The target is a phage baseplate plug family protein from Veillonella, possibly a single domain of it.

Target sequence: MYQIELADANDFVTKVTLDGDIYYLHFAWSGTMWTLDVRDSNNIDIVRGIAVRANYPLLLPYSRLLPLKGQLLVIINAKDLDITRSDFVEGRAKLVYMTAEEVEAIATSIS

Starting nanobody, numbered sequentially along the chain: DVQLVESGGGLVQPGGSLRLSCAASESISDIFFMAWYRQGPGEQRELVAVIASKGGAYYADSVKGRFTISRDNAKNMVYLLMSNLRPEDTAVYYCNRLGFDPWGQGTQVTVSS

Predicted starting complex, target first:
């Protein structure tokens, strides 16, 4: 598994390699929460408006729309699971990608 | 902030075994993932094993079948049982919350004849 870094900005796109393929992730701070769009290698939207929530496999509701077999997960270094605008930049939260093998190995603890 | 203290490292012969321990200063019951990392001389820190809150575990390919991660939430302890150790397992081993700061000093494992 590996960490995806978020920029210190309210709206940005980051390029990632997931399962050996290139994707673009569009993050936006709505004023109350982070949202995520997943785009293909041509920067075309595959899924829009994923709510970025802690300790929840973010891609699970969208498995039919995505070729990805892994999961995106937010881990918070705090008891409060509400994600603030600055939690990622300040290191209180991490967004990680877990491969399908990793998810399968620990699936009982995610669901 | 949870403080993590690693122990149990040492010098061991190839094929030997060691059990590393990680003591947490606070309850780890609500911590979703605990992990062991290692860093060899001149290398970047690498993930070795992850254990989830309910006991599911993932291992790096290089240690799969030889290492076992476990956690005792009641004692606030995380363990790494290392078996069939090889010279390439020589590193400083760190217990951590999936790469969050701060890091402990780690515990040195040296596998040499």
């Amino acid at each position: 598994m590996y960490q995806i870094e978020l920029a210190d900005a309210n709206d940005f796109v980051t390029k990632v390699t997931l399962d050996g393929d290139i994707y673009y992730l569009h993050f936006a701070w709505s004023g109350t929460m982070w949202t995520l769009d997943v785009r293909d290698s041509n920067n075309i939207d595959i899924v829009r408006g994923i709510a970025v929530r802690a300790n929840y496999p973010l891609l699970l509701p969208y498995s039919r729309l995505l070729p990805l077999k892994g999961q995106l997960l937010v881990i918070i270094n705090a008891k409060d699971l509400d994600i603030t605008r600055s939690d990622f930049v300040e290191g209180r939260a991490k967004l990680v990608y877990m491969t399908a093998e990793e998810v399968e190995a620990i699936a009982t603890s995610i669901s | 902030d949870v403080q993590l203290v690693e122990s149990g490292g040492g010098l061991v012969q190839p094929g030997g075994s060691l059990r590393l321990s990680c003591a947490a200063s606070e309850s780890i019951s609500d911590i979703f993932f605990m992990a062991w990392y290692r860093q060899g001389p001149g290398e970047q820190r690498e993930l070795v094993a992850v254990i989830a809150s309910k006991g599911g575990a993932y291992y790096a390919d290089s240690v799969k079948g030889r290492f076992t991660i476990s956690r005792d939430n009641a004692k606030n302890m995380v363990y790494l049982l290392m078996s069939n150790l090889r010279p390439e397992d020589t590193a400083v081993y760190y217990c951590n919350r999936l790469g969050f700061d701060p890091w402990g000093q780690g515990t040195q494992v040296t596998v040499s004849s």

All structures and changes in binding were computed, not measured.

The first design, p.Ala52Lys/p.Lys54Ser, altered two CDR2 residues that rested on the target's helical Ser109, with Lys54 also making a backbone hydrogen bond to it. The predicted takeaway was that binding deteriorated. No reliable pose emerged, perhaps because a long lysine did not fit where alanine had been. The starting nanobody remained the reference.

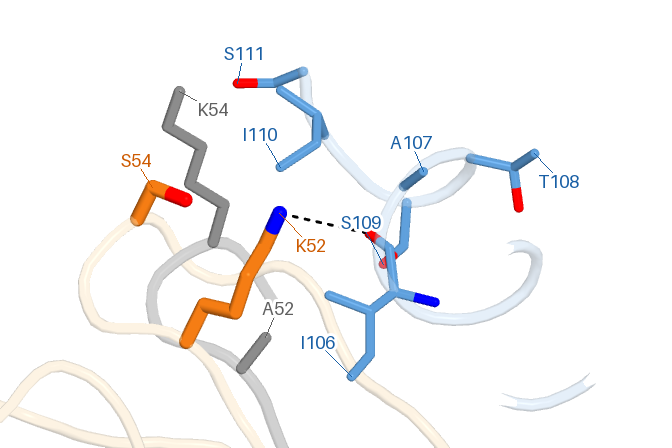
p.Ala52Lys/p.Lys54Ser near target Ile106 through Ser111, with old side chains gray, new ones orange and target residues blue. Each close-up shows one of several predicted models, with close polar atoms joined by dashes; the text follows the consensus of the predictions, so the two can differ.

In p.Ala57Thr/p.Gly99Glu, Ala57 had grazed target Ala105 and Ile106, while Gly99 in CDR3 had made a backbone hydrogen bond to target Lys94. Predicted affinity was compromised. Glutamate might seem a natural partner for lysine, but the binder's placement became uncertain, and neither substitution could be singled out.

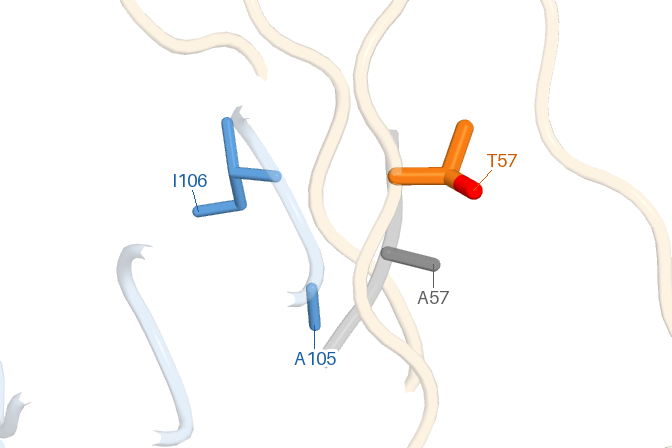
p.Ala57Thr beside target Ala105 and Ile106.

The design p.Ser53Asn/p.Gly55Leu replaced two CDR2 residues that only brushed target Ser109. The computed call was that binding went down. No dependable complex formed, possibly because the loop needed glycine's flexibility.

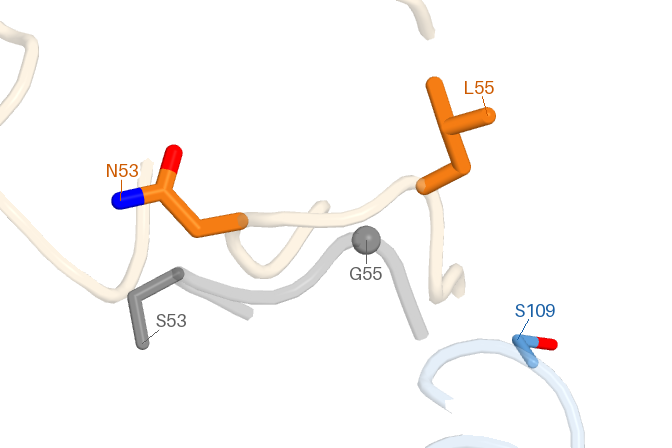
p.Ser53Asn/p.Gly55Leu beside target Ser109.

Next, p.Phe32Tyr added a hydroxyl to a CDR1 ring lying against target Asn55, Ser109 and Ile110. In this binder, it left predicted binding about the same. Tyr32 kept only Asn55, suggesting that the ring's helix contacts mattered little. The reference was unchanged.

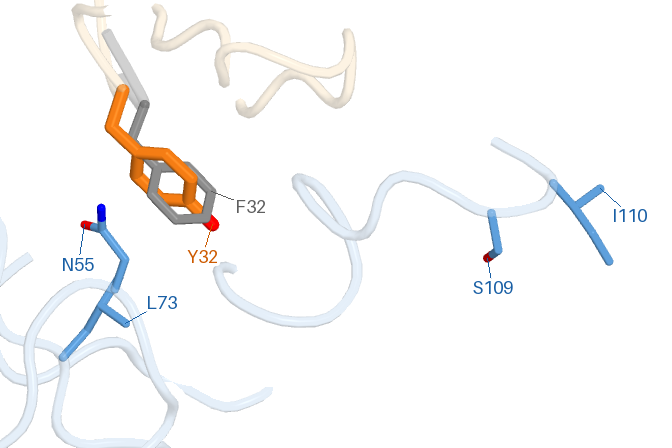
p.Phe32Tyr with target Asn55, Leu73, Ser109 and Ile110.

With p.Lys54Ser/p.Ala57His, the substitutions fell on Lys54, bonded to target Ser109, and Ala57, which skimmed the same helix. Taken together, they appeared to favor predicted binding. Ser54 had no steady partner, but His57 now lay against Ser109 and made a backbone hydrogen bond to it. The binder's Tyr58 gained target Ile106, while Phe32, Phe33 and Ala52 lost helix contacts. The grip on Ser109 had apparently moved to a better position, and this design became the reference.

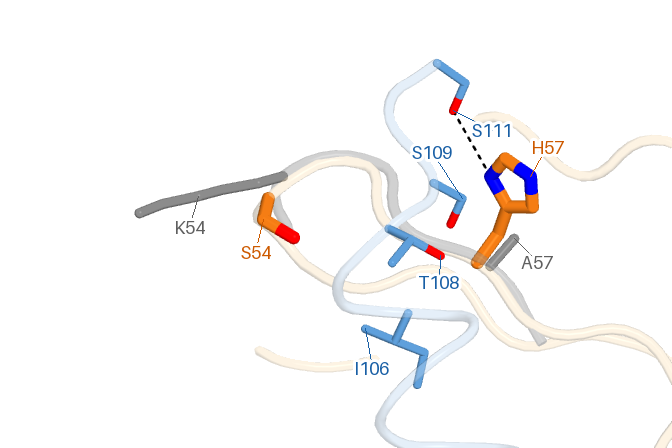
p.Lys54Ser/p.Ala57His with target Ile106, Thr108, Ser109 and Ser111.

The design p.Tyr58Arg/p.Phe100Lys exchanged two rings for positive charges. Tyr58 had touched target Glu102 and Ile106, and Phe100 had nestled among target Ile75, Ile76, Asn77, Gly91, Ala93 and Lys94. For this variant, modelled binding deteriorated sharply. No convincing pose remained, plausibly because lysine suited neither the isoleucines nor the like charge of Lys94.

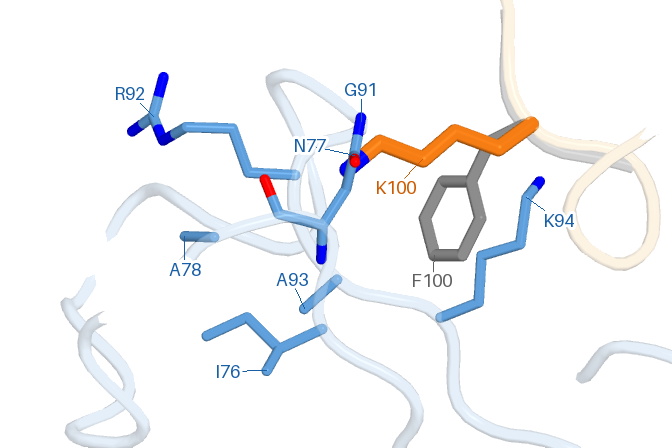
p.Phe100Lys, laid onto the earlier design's pose, with target Ile76, Asn77, Ala93 and Lys94.

In p.Gly56Met, the original CDR2 glycine had lightly touched target Ile106 and Ser109. The takeaway was a large predicted loss of binding. The binder could not be placed reliably, suggesting that this position lacked room or needed a backbone shape that favors glycine.

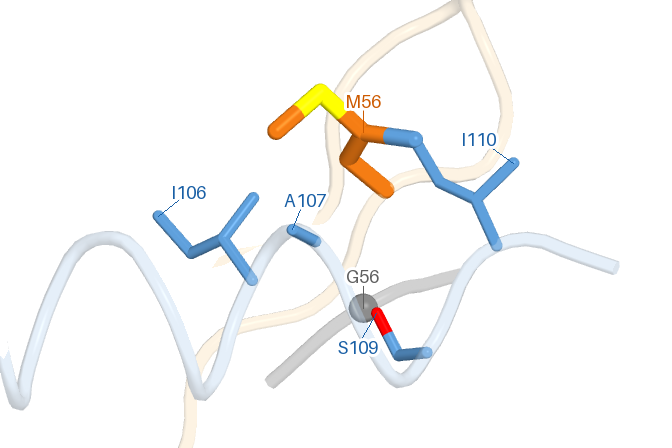
p.Gly56Met with target Ile106, Ala107, Ser109 and Ile110.

The pair p.Ala52Ser/p.His57Thr changed Ala52, which grazed target Ile106, and His57, the partner of target Ser109. Expected affinity was severely compromised. With no trustworthy pose, contacts could not explain the loss.

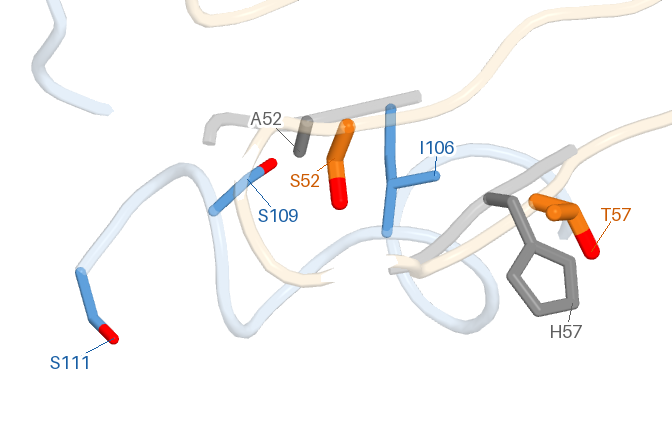
p.Ala52Ser/p.His57Thr with target Ile106, Ser109 and Ser111.

The design p.Ala52Lys/p.His57Thr revisited the same residues beside target Ile106 and Ser109. The computed call was that binding fell steeply. The pose was again unresolved, and because both designs changed both positions, the blame could not be divided.

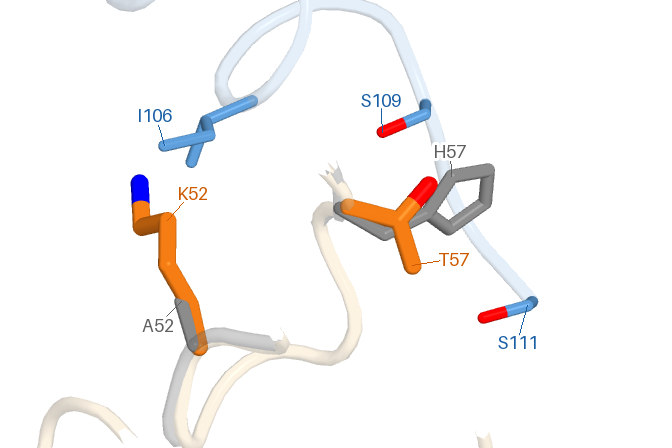
p.Ala52Lys/p.His57Thr, laid onto the earlier design's pose, with target Ile106, Ser109 and Ser111.

In p.Phe32Leu/p.Tyr58Ala, Phe32 had met target Asn55, and Tyr58 had met target Glu102 and Ile106. In this binder, the pair boosted predicted binding. Both smaller residues kept those partners, and the binder's Phe100 gained target Arg92. Less bulk may have let the binder settle more comfortably, though neither substitution was isolated. This became the reference.

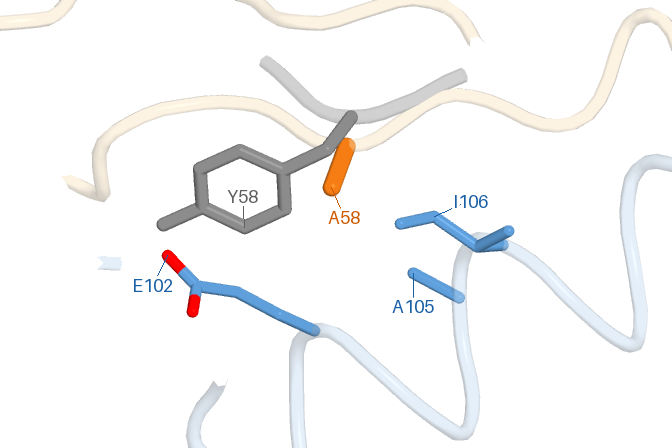
p.Tyr58Ala with target Glu102, Ala105 and Ile106.

The design p.Gly99Leu/p.Phe100Gly shifted bulk along CDR3, where Gly99 had brushed target Lys94 and Phe100 had covered target Ile75, Asn77 and Arg92 through Lys94. Taken together, these appeared to disfavor predicted binding strongly. No secure pose was found, and leucine one position earlier probably could not replace the ring's packing.

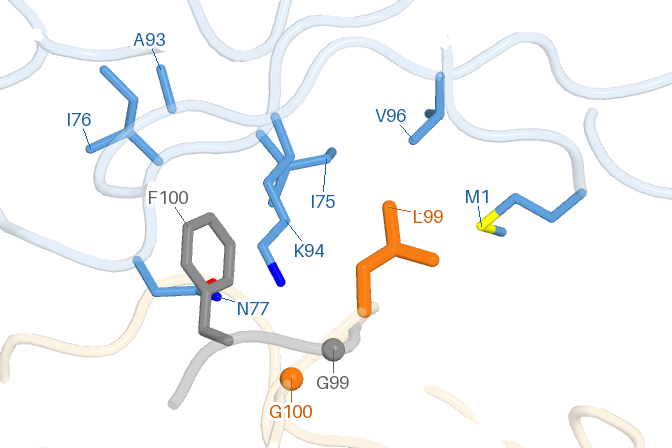
p.Gly99Leu/p.Phe100Gly with target Met1, Ile75, Asn77 and Lys94.

Then p.Arg97Ser shortened a CDR3 residue that had leaned on target Asn77 and hydrogen-bonded to it. For this variant, modelled binding improved. Ser97 kept a hydrogen bond to Asn77, while in CDR1 Asp30 reached target Ala78 and Lys79, and Ile31 reached Asn77. The binder's Phe100 gave up target Asn77, Arg92 and Ala93. Removing the long arginine seemingly let CDR1 approach the target loop, and this design became the reference.

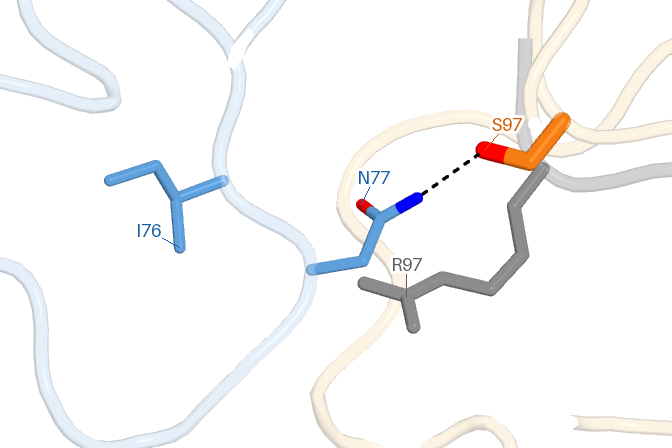
p.Arg97Ser with target Ile76 and Asn77.

In p.Leu32Arg/p.Gly55Phe, Leu32 had by now settled against target Asn55 and Ile75, with a backbone hydrogen bond to Asn77, and Gly55 had skimmed target Ser109. The takeaway was that predicted binding deteriorated greatly. Arg32 kept Asn55 but turned to bond with Ser109's backbone, and Phe55 found no steady partner. The binder's His57 lost its hydrogen bond, and Phe33 and Val50 lost target Met98 and Met1, respectively. One new polar bond apparently could not repay these losses.

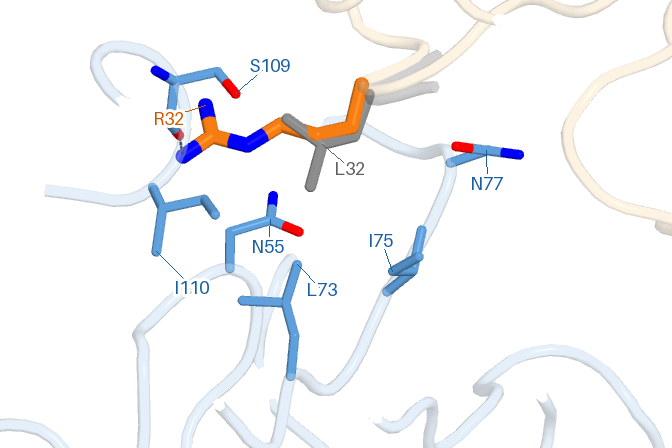
p.Leu32Arg with target Asn55, Ile75, Asn77 and Ser109.

The substitution p.Phe33Leu removed a CDR1 ring seated on the target's strand residues Ile75 and Met98. Expected affinity was badly compromised. Leu33 only grazed target Ile75 and Ile106, the binder's Leu32 lost its hold on Ile75 and Asn77, and His57 lost its hydrogen bond. Leucine was probably too small to fill this hydrophobic patch and steady the neighboring contacts.

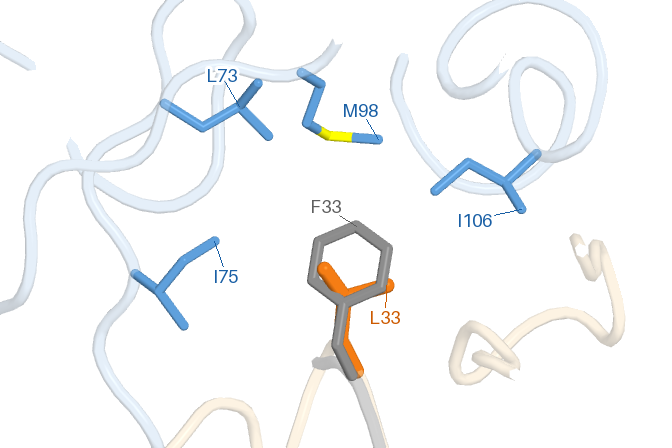
p.Phe33Leu with target Leu73, Ile75, Met98 and Ile106.

In p.Gly56Ser, the glycine had lain just within reach of target Ile106, Ser109 and Ile110. The computed call was that binding dropped sharply. Ser56 touched Ile106 and hydrogen-bonded to target Thr108, but the binder's His57 lost Ser109 and Ala58 lost target Glu102. Together with the methionine result, this suggested that even a small side chain here displaced CDR2.

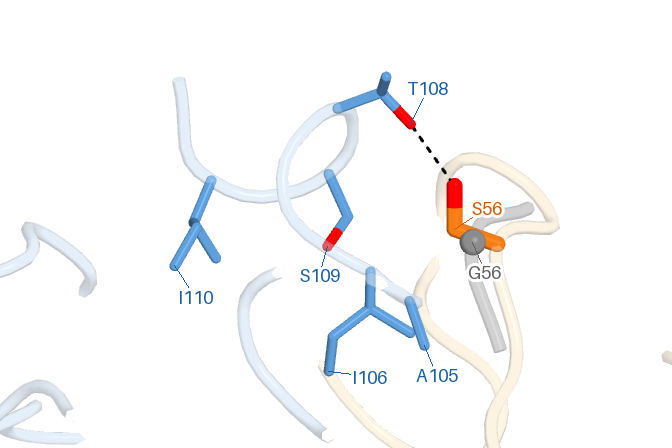
p.Gly56Ser with target Ile106, Thr108 and Ser109.

The design p.Ala58Tyr/p.Leu98Thr changed Ala58, on target Glu102, and CDR3's Leu98, on target Met1. In this binder, the pair reduced predicted binding. Tyr58 spread over target Glu101, Glu102 and Ala105, while Thr98 bonded to target Gln3 and touched Lys94 and Val96. Despite further gains, the binder lost the hold of Ser97 on target Asn77, Asp30 on Lys79 and Phe100 on Ile75, which probably mattered more.

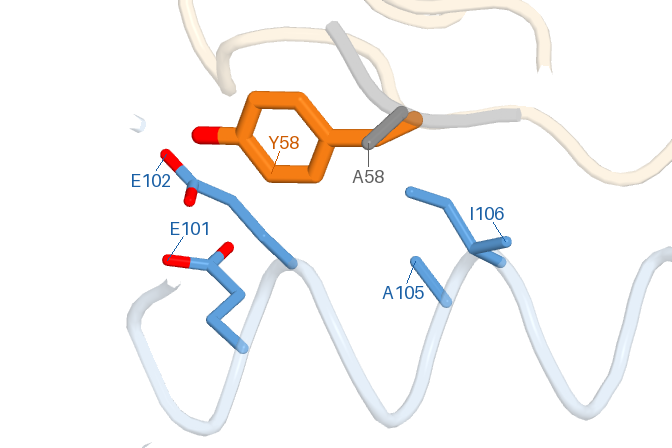
p.Ala58Tyr with target Glu101, Glu102, Ala105 and Ile106.

In p.Asp30Asn/p.His57Thr, Asp30 had rested on target Ala78 and Lys79, and His57 on target Ser109. Taken together, these appeared to disfavor predicted binding. Asn30 kept its partners and Thr57 hydrogen-bonded to target Ile106 and Ser109, though the binder's Ala58 lost target Glu102. The contacts explained little, but losing a negative charge near Lys79, or histidine's packing, may have contributed.

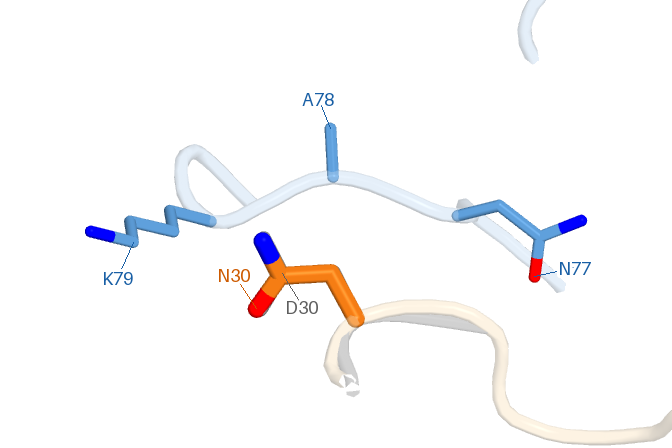
p.Asp30Asn with target Asn77, Ala78 and Lys79.

The design p.Ile31Leu/p.Gly99Trp replaced Ile31, against target Asn77, and Gly99, faintly touching target Lys94. For this variant, modelled binding deteriorated markedly. Leu31 kept Asn77 and Trp99 reached target Gln3. The binder's Ser97 and Phe100 gained contacts with Asn77, but Asp30 lost target Ala78 and Leu32 lost target Ile75 and Asn77. The bulky tryptophan may have tilted CDR1 away.

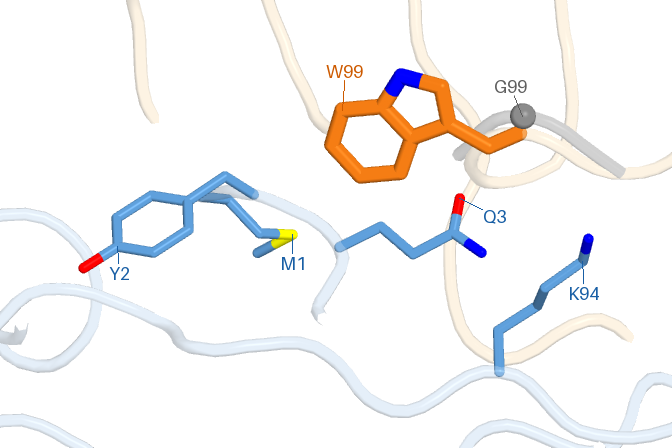
p.Gly99Trp with target Met1, Tyr2, Gln3 and Lys94.

The best design carried p.Phe32Leu/p.Lys54Ser/p.Ala57His/p.Tyr58Ala/p.Arg97Ser. It had a confidently modelled interface and was predicted to bind far better than the starting nanobody.

Final sequence: DVQLVESGGGLVQPGGSLRLSCAASESISDILFMAWYRQGPGEQRELVAVIASSGGHAYADSVKGRFTISRDNAKNMVYLLMSNLRPEDTAVYYCNSLGFDPWGQGTQVTVSS

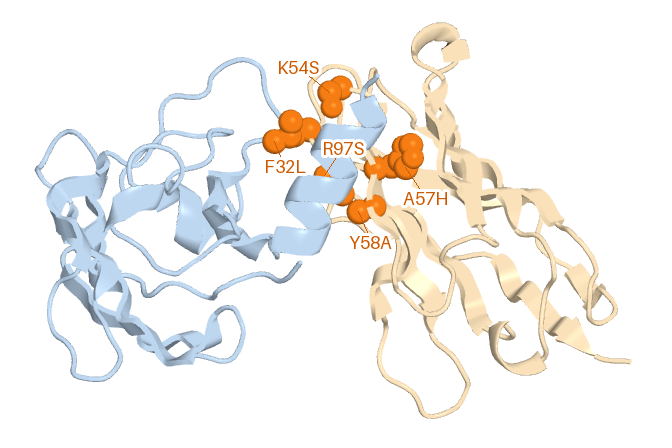
The final complex, with the target pale blue, the binder pale orange and side chains differing from the start as orange spheres.

The predictions favored a binder that covered the target's hydrophobic strands while holding the loop and helix beside them. On the strands, they favored binder Phe33 against target Ile75 and Met98, and binder Phe100 against Ile75 and Lys94, with the aliphatic Val50 and Leu98 meeting target Met1 nearby. At the target's Asn77 loop, they favored a short hydrogen-bonding residue at binder position 97, leaving room for Asp30, Ile31 and Leu32. On the helix, they favored binder His57 against target Ser109 and a small Ala58 against target Glu102, although both arrived with other substitutions.

The clearest things to avoid were shrinking binder Phe33 to leucine and giving Gly56 a side chain. Designs replacing binder Ala52, Gly55, Gly99 or Phe100 also fared worse, though always as pairs. New hydrogen bonds were not predicted to help when they came at the expense of the established contacts with target Ile75, Asn77 or Ser109.